User: One arginine, on a helix of a bacterial thioredoxin domain-containing protein, touches five residues of a single antibody loop. What surrounds it?

Target: MFEGFKEVTDKDFYKAVMMNPKPSVVVFTDPNNPANEQIKPILEKYQKLYGDKIDFFYMDVTKNTSFEDFGIFNFPAILYFRDTMELDRHDFIPTEEMVEQAIKRLLRMV

Starting antibody Fv: VH: QVKLVESGGGVVQPGRSLRLSCEASGFTFSEYAMHWVRQAPGKGLEWVAVIDFDGRTKYYADSVKGRFTISRDNSKNTVFMQMDSLRAEDTAVYYCHRVVFDEDKWVDYWGQGTLVTVSS VL: DIQMTQSPSTLSASVGDRVTITCRASQSVYEMLAWYQQKAGKAPKLLIYKASSLESGVPSRFSGSGSETDFTLTISSLQPDDVATYYCQQLLFYPSTFGQGTKVEIK

Reply: That is target Arg105, which meets heavy Asp52, Phe53, Asp54, Arg56 and Thr57 in CDR-H2. The same loop reaches target Met85 on a strand, while the light chain covers helical Tyr14, Met18 and Met19. Numbering is sequential along each chain. All structures and binding effects here are computed, not measured.

User: What does light phenylalanine 93 to tyrosine do?

Reply: It is predicted to impair binding. Either ring packs on target Tyr14 from CDR-L3, and heavy Val50 gains contact with target Met85, so the contacts do not explain the decline.

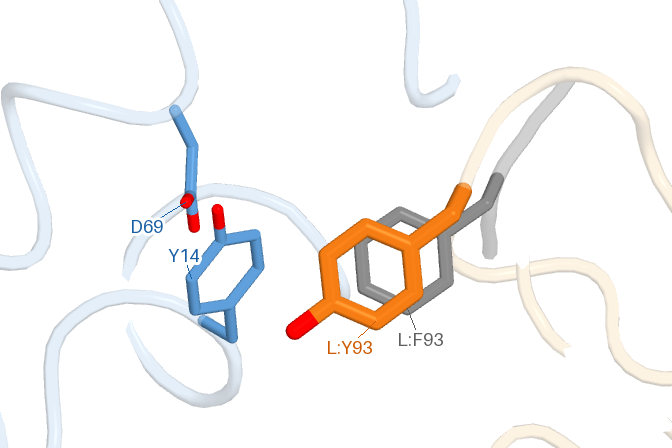
Light phenylalanine 93 to tyrosine near target Tyr14 and Asp69, with the old side chain gray, the new orange and target residues blue. These views use one predicted model apiece and draw its polar contacts as dashes; the text goes by what most predictions agree on, which may be fewer bonds.

User: And light tyrosine 94 to phenylalanine?

Reply: This is predicted to improve binding and becomes the best design so far. The ring loses its hydrogen bond to target Thr84 but still packs on Thr84 and Met85. Heavy Asp52 gains a salt bridge to target Arg82, and heavy Tyr59 a hydrogen bond to the backbone of target Glu86. Removing the hydroxyl may let CDR-H2 settle more favorably.

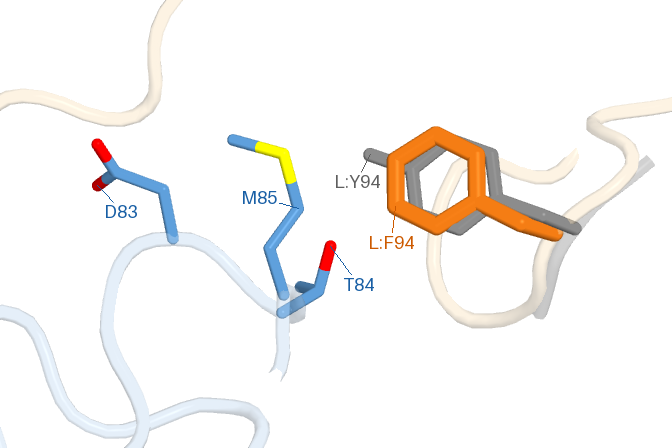
Light tyrosine 94 to phenylalanine beside target Asp83, Thr84 and Met85.

User: What about heavy phenylalanine 53 to tyrosine?

Reply: Predicted binding stays about the same, so phenylalanine remains. Tyrosine hydrogen-bonds to the backbone of target Arg105 and still packs on Arg105 and Arg108, but leaves Arg82 and Val110. The changes may cancel.

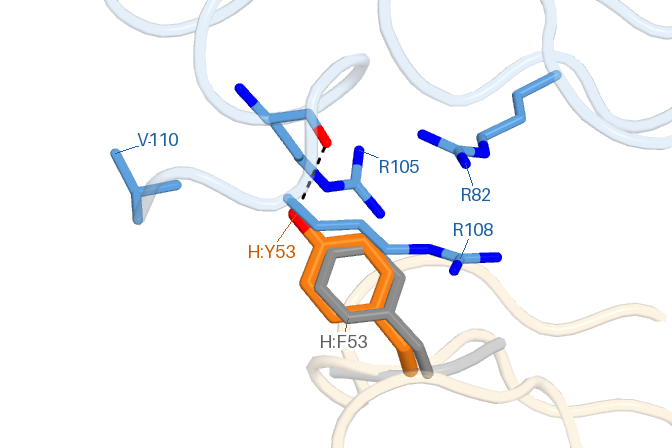
Heavy phenylalanine 53 to tyrosine among target Arg82, Arg105, Arg108 and Val110.

User: Light serine 96 to tyrosine?

Reply: The edit is predicted to improve binding and is carried forward. Serine makes no lasting contact, whereas tyrosine hydrogen-bonds to target Thr84, and heavy Phe101 now packs on target Asp83. The longer side chain probably bridges a gap to this target loop.

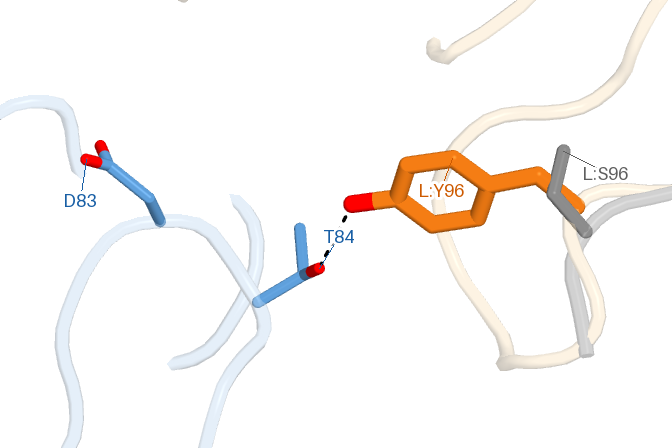
Light serine 96 to tyrosine beside target Asp83 and Thr84.

User: How about heavy phenylalanine 53 to tryptophan with heavy threonine 57 to valine?

Reply: The pair is predicted to impair binding. Tryptophan keeps target Arg105, Arg108 and Val110 but loses Arg82. Valine trades a hydrogen bond to Arg105 for packing on target Leu87. The heavy Asp52 salt bridge and heavy Tyr59 hydrogen bond also disappear. This variant cannot separate the two edits.

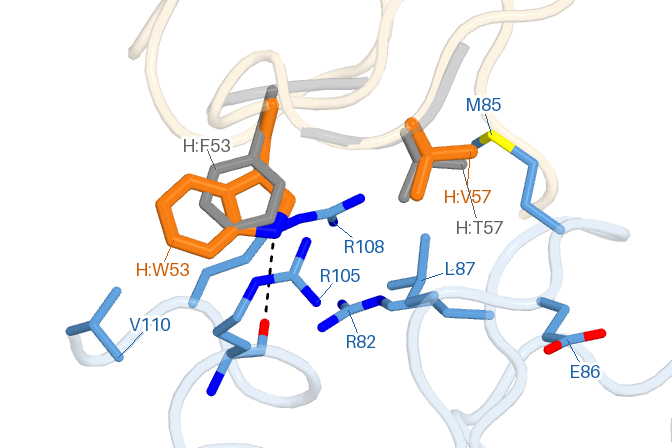
Heavy phenylalanine 53 to tryptophan and threonine 57 to valine, with target Arg82, Met85, Leu87 and Arg105.

User: Heavy aspartate 52 to leucine?

Reply: This is predicted to impair binding severely, and the complex can no longer be modelled reliably. Aspartate pairs with target Arg82 and packs on Met85. Leucine is similar in size but uncharged, which suggests that this arginine-rich patch needs the carboxylate.

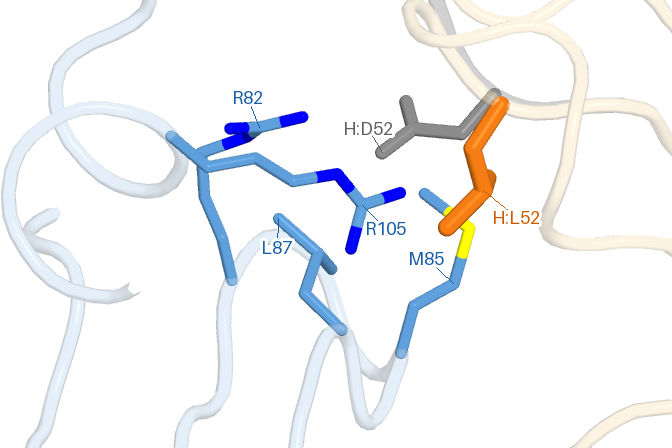
Heavy aspartate 52 to leucine, overlaid on the earlier pose near target Arg82, Met85 and Arg105.

User: Light leucine 91 to tryptophan with light phenylalanine 93 to methionine?

Reply: Together they are predicted to impair binding sharply. Leucine only grazes target Thr84, and tryptophan finds no stable partner, while methionine retains target Tyr14. Heavy Asp52 switches from target Arg82 to Arg105, and heavy Arg56 loses its salt bridge to target Asp88. Tryptophan's bulk might shift the interface, though either edit could be responsible.

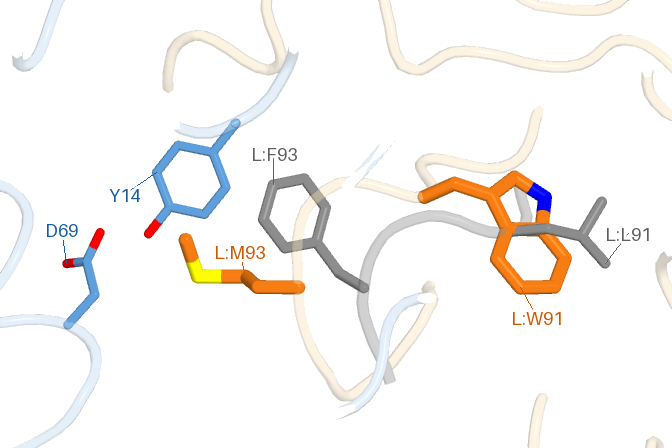
Light leucine 91 to tryptophan and phenylalanine 93 to methionine, with target Tyr14 and Asp69.

User: Heavy aspartate 52 to phenylalanine with heavy aspartate 54 to isoleucine?

Reply: These are predicted to impair binding greatly, leaving the antibody's placement uncertain. They remove the acids that pair with target Arg82 and Arg105, plausibly stranding both positive charges against hydrocarbon. The share due to position 54 is unknown.

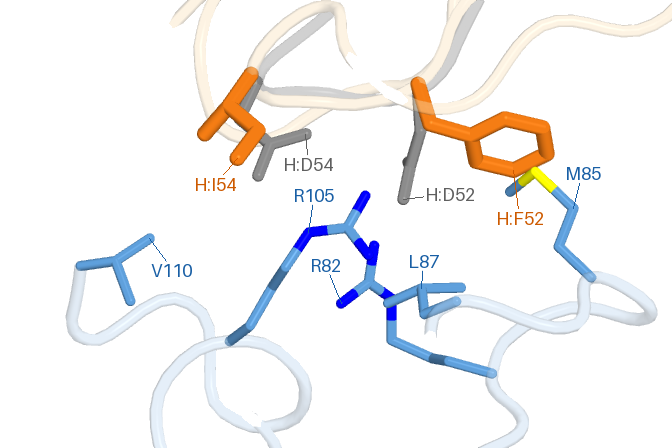
Heavy aspartate 52 to phenylalanine and aspartate 54 to isoleucine, overlaid on the earlier pose near target Arg82 and Arg105.

User: Heavy aspartate 54 to lysine with heavy threonine 57 to glycine?

Reply: This variant is predicted to impair binding drastically and yields no dependable model. Both original residues bond to target Arg105. Lysine could repel it, while glycine removes a hydroxyl and may loosen the loop.

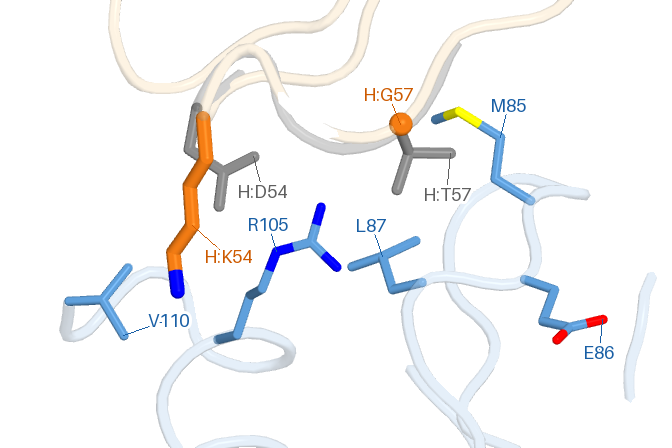
Heavy aspartate 54 to lysine and threonine 57 to glycine, overlaid on the earlier pose near target Met85 and Arg105.

User: Light leucine 92 to isoleucine with light tyrosine 96 to isoleucine?

Reply: The combination is predicted to impair binding. Light Ile92 keeps target Met18 and adds Tyr14, but light Ile96 loses the hydrogen bond to target Thr84. That loss is a likely cause, given the earlier serine comparison, though it is not isolated here.

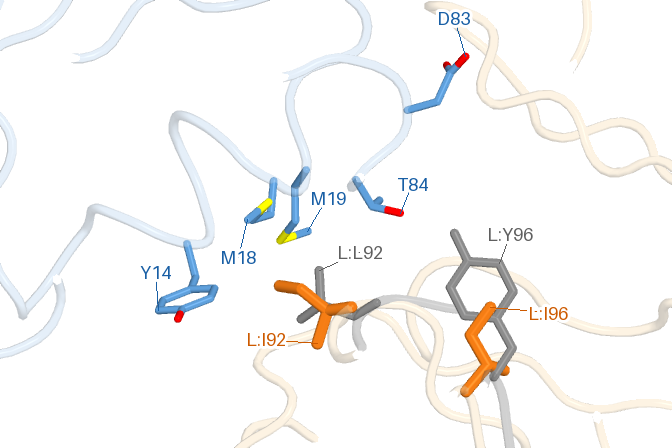
Light leucine 92 and tyrosine 96 to isoleucine, with target Tyr14, Met18 and Thr84.

User: Heavy glutamate 31 to leucine with heavy valine 99 to leucine?

Reply: This is predicted to improve binding, and both edits join the best design so far. Heavy Leu31 in CDR-H1 keeps the backbone hydrogen bond to target Arg108 and adds packing, perhaps along arginine's hydrocarbon stem. Heavy Thr57 gains target Met85. Position 99 has no persistent target contact either way, but could shape CDR-H3, so neither edit takes sole credit.

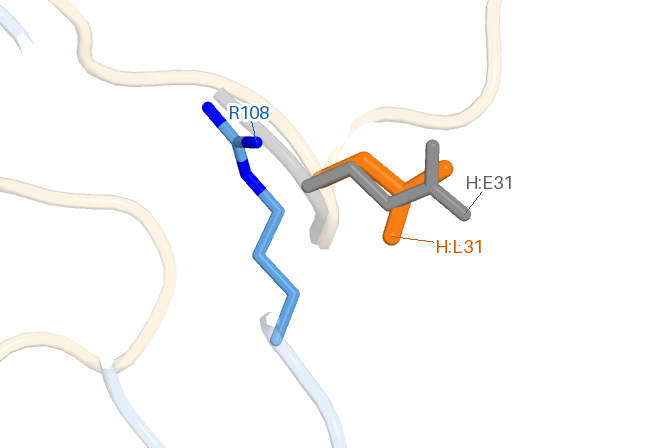
Heavy glutamate 31 to leucine beside target Arg108.

User: On that background, what does heavy phenylalanine 53 to tyrosine do?

Reply: Again it is predicted to leave binding essentially unchanged, and is not kept. Tyrosine gains the hydrogen bond to target Arg105's backbone and retains Arg82 and Arg108, but loses Val110. Either ring seems acceptable.

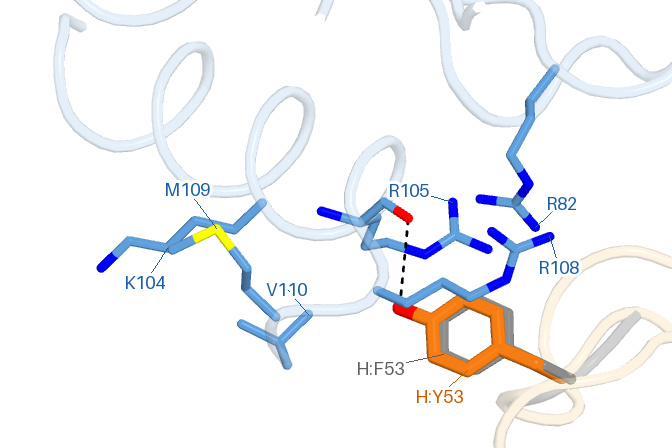
Heavy phenylalanine 53 to tyrosine among target Arg82, Arg105, Arg108 and Val110.

User: Heavy tyrosine 59 to asparagine?

Reply: That is predicted to impair binding. Tyrosine packs on target Met85 and hydrogen-bonds to the Glu86 backbone. Asparagine does neither, probably because it is too short, and heavy Thr57 also loses Met85.

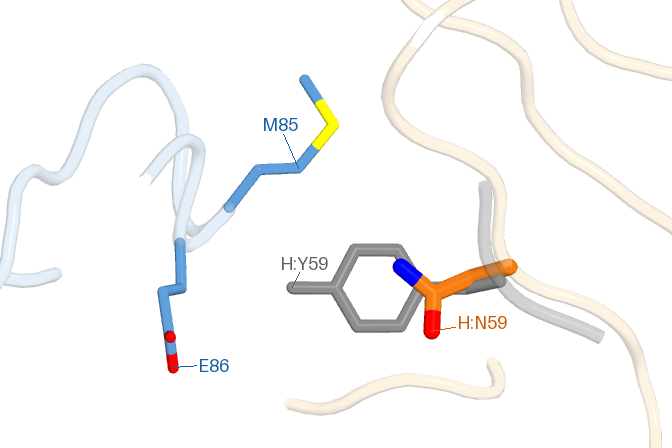
Heavy tyrosine 59 to asparagine beside target Met85 and Glu86.

User: Light glutamate 55 to aspartate?

Reply: Predicted binding hardly changes, so glutamate stays. Neither acid engages the target from this CDR-L2 position.

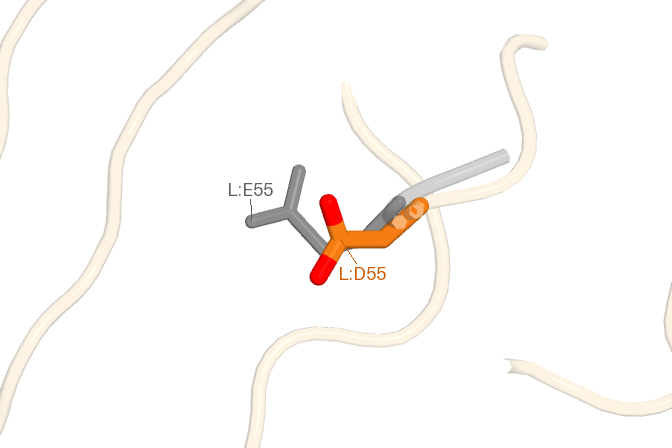
Light glutamate 55 to aspartate, with no target residue close enough to draw.

User: Heavy threonine 57 to valine by itself?

Reply: It is predicted to impair binding. Valine exchanges target Met85 packing and the Arg105 hydrogen bond for contact with Leu87, and heavy Tyr59 again loses its bond to target Glu86. Since valine and threonine are similar in shape, the hydroxyl probably matters.

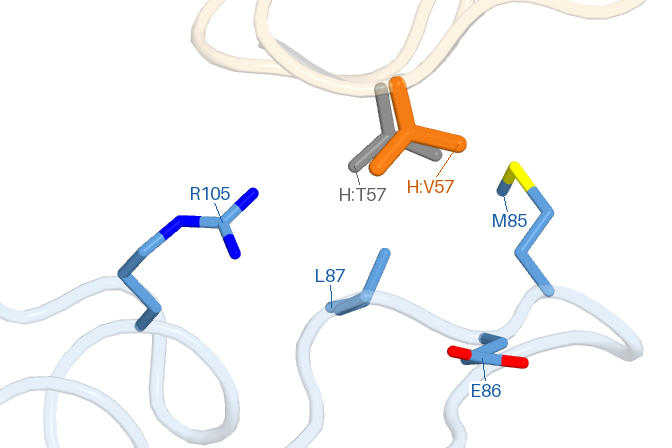
Heavy threonine 57 to valine among target Met85, Glu86, Leu87 and Arg105.

User: Heavy aspartate 108 to serine?

Reply: This is predicted to have little effect on binding, and aspartate is retained. Neither residue makes sustained target contact from CDR-H3.

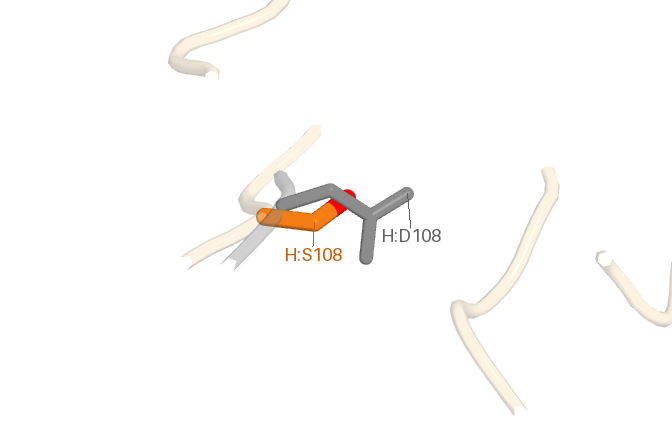
Heavy aspartate 108 to serine, with no target residue close enough to draw.

User: Which design is best overall, and what does this target want?

Reply: The best carries light Phe94 and Tyr96 with heavy Leu31 and Leu99. It is predicted to bind far better than the start, with a confidently modelled interface.

Final design: VH: QVKLVESGGGVVQPGRSLRLSCEASGFTFSLYAMHWVRQAPGKGLEWVAVIDFDGRTKYYADSVKGRFTISRDNSKNTVFMQMDSLRAEDTAVYYCHRLVFDEDKWVDYWGQGTLVTVSS VL: DIQMTQSPSTLSASVGDRVTITCRASQSVYEMLAWYQQKAGKAPKLLIYKASSLESGVPSRFSGSGSETDFTLTISSLQPDDVATYYCQQLLFFPYTFGQGTKVEIK

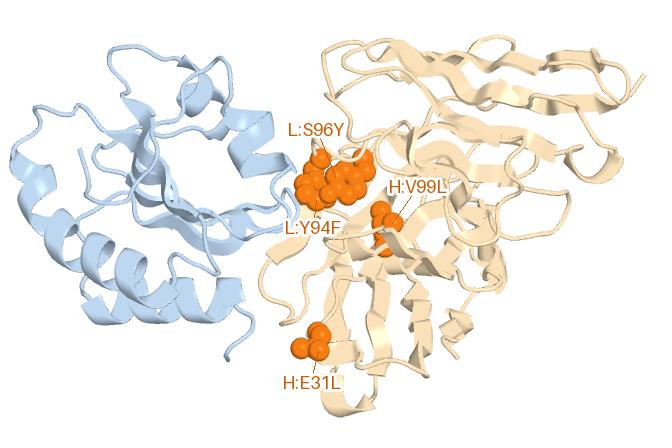
The final complex, with the target pale blue, the binder pale orange and changed side chains as orange spheres.

The predictions favor a polar CDR-H2 facing the target's arginines: heavy Asp52 for Arg82, and heavy Thr57 and probably Asp54 for Arg105. Heavy 53 suits phenylalanine or tyrosine, and leucine fits at heavy 31 against target Arg108.

Around target Met85 they favor heavy Tyr59 and light Phe94, with light Tyr96 supplying a hydrogen bond to target Thr84. Light Phe93, Leu92, Tyr30 and Met32 provide largely hydrophobic cover for target Tyr14, Met18 and Met19.

They disfavor removing the CDR-H2 acids or the heavy Thr57 hydroxyl, shortening heavy Tyr59, and placing tyrosine at light 93 or 94. Tryptophan at light 91 and lysine at heavy 54 are also suspect, though each appears only alongside another edit.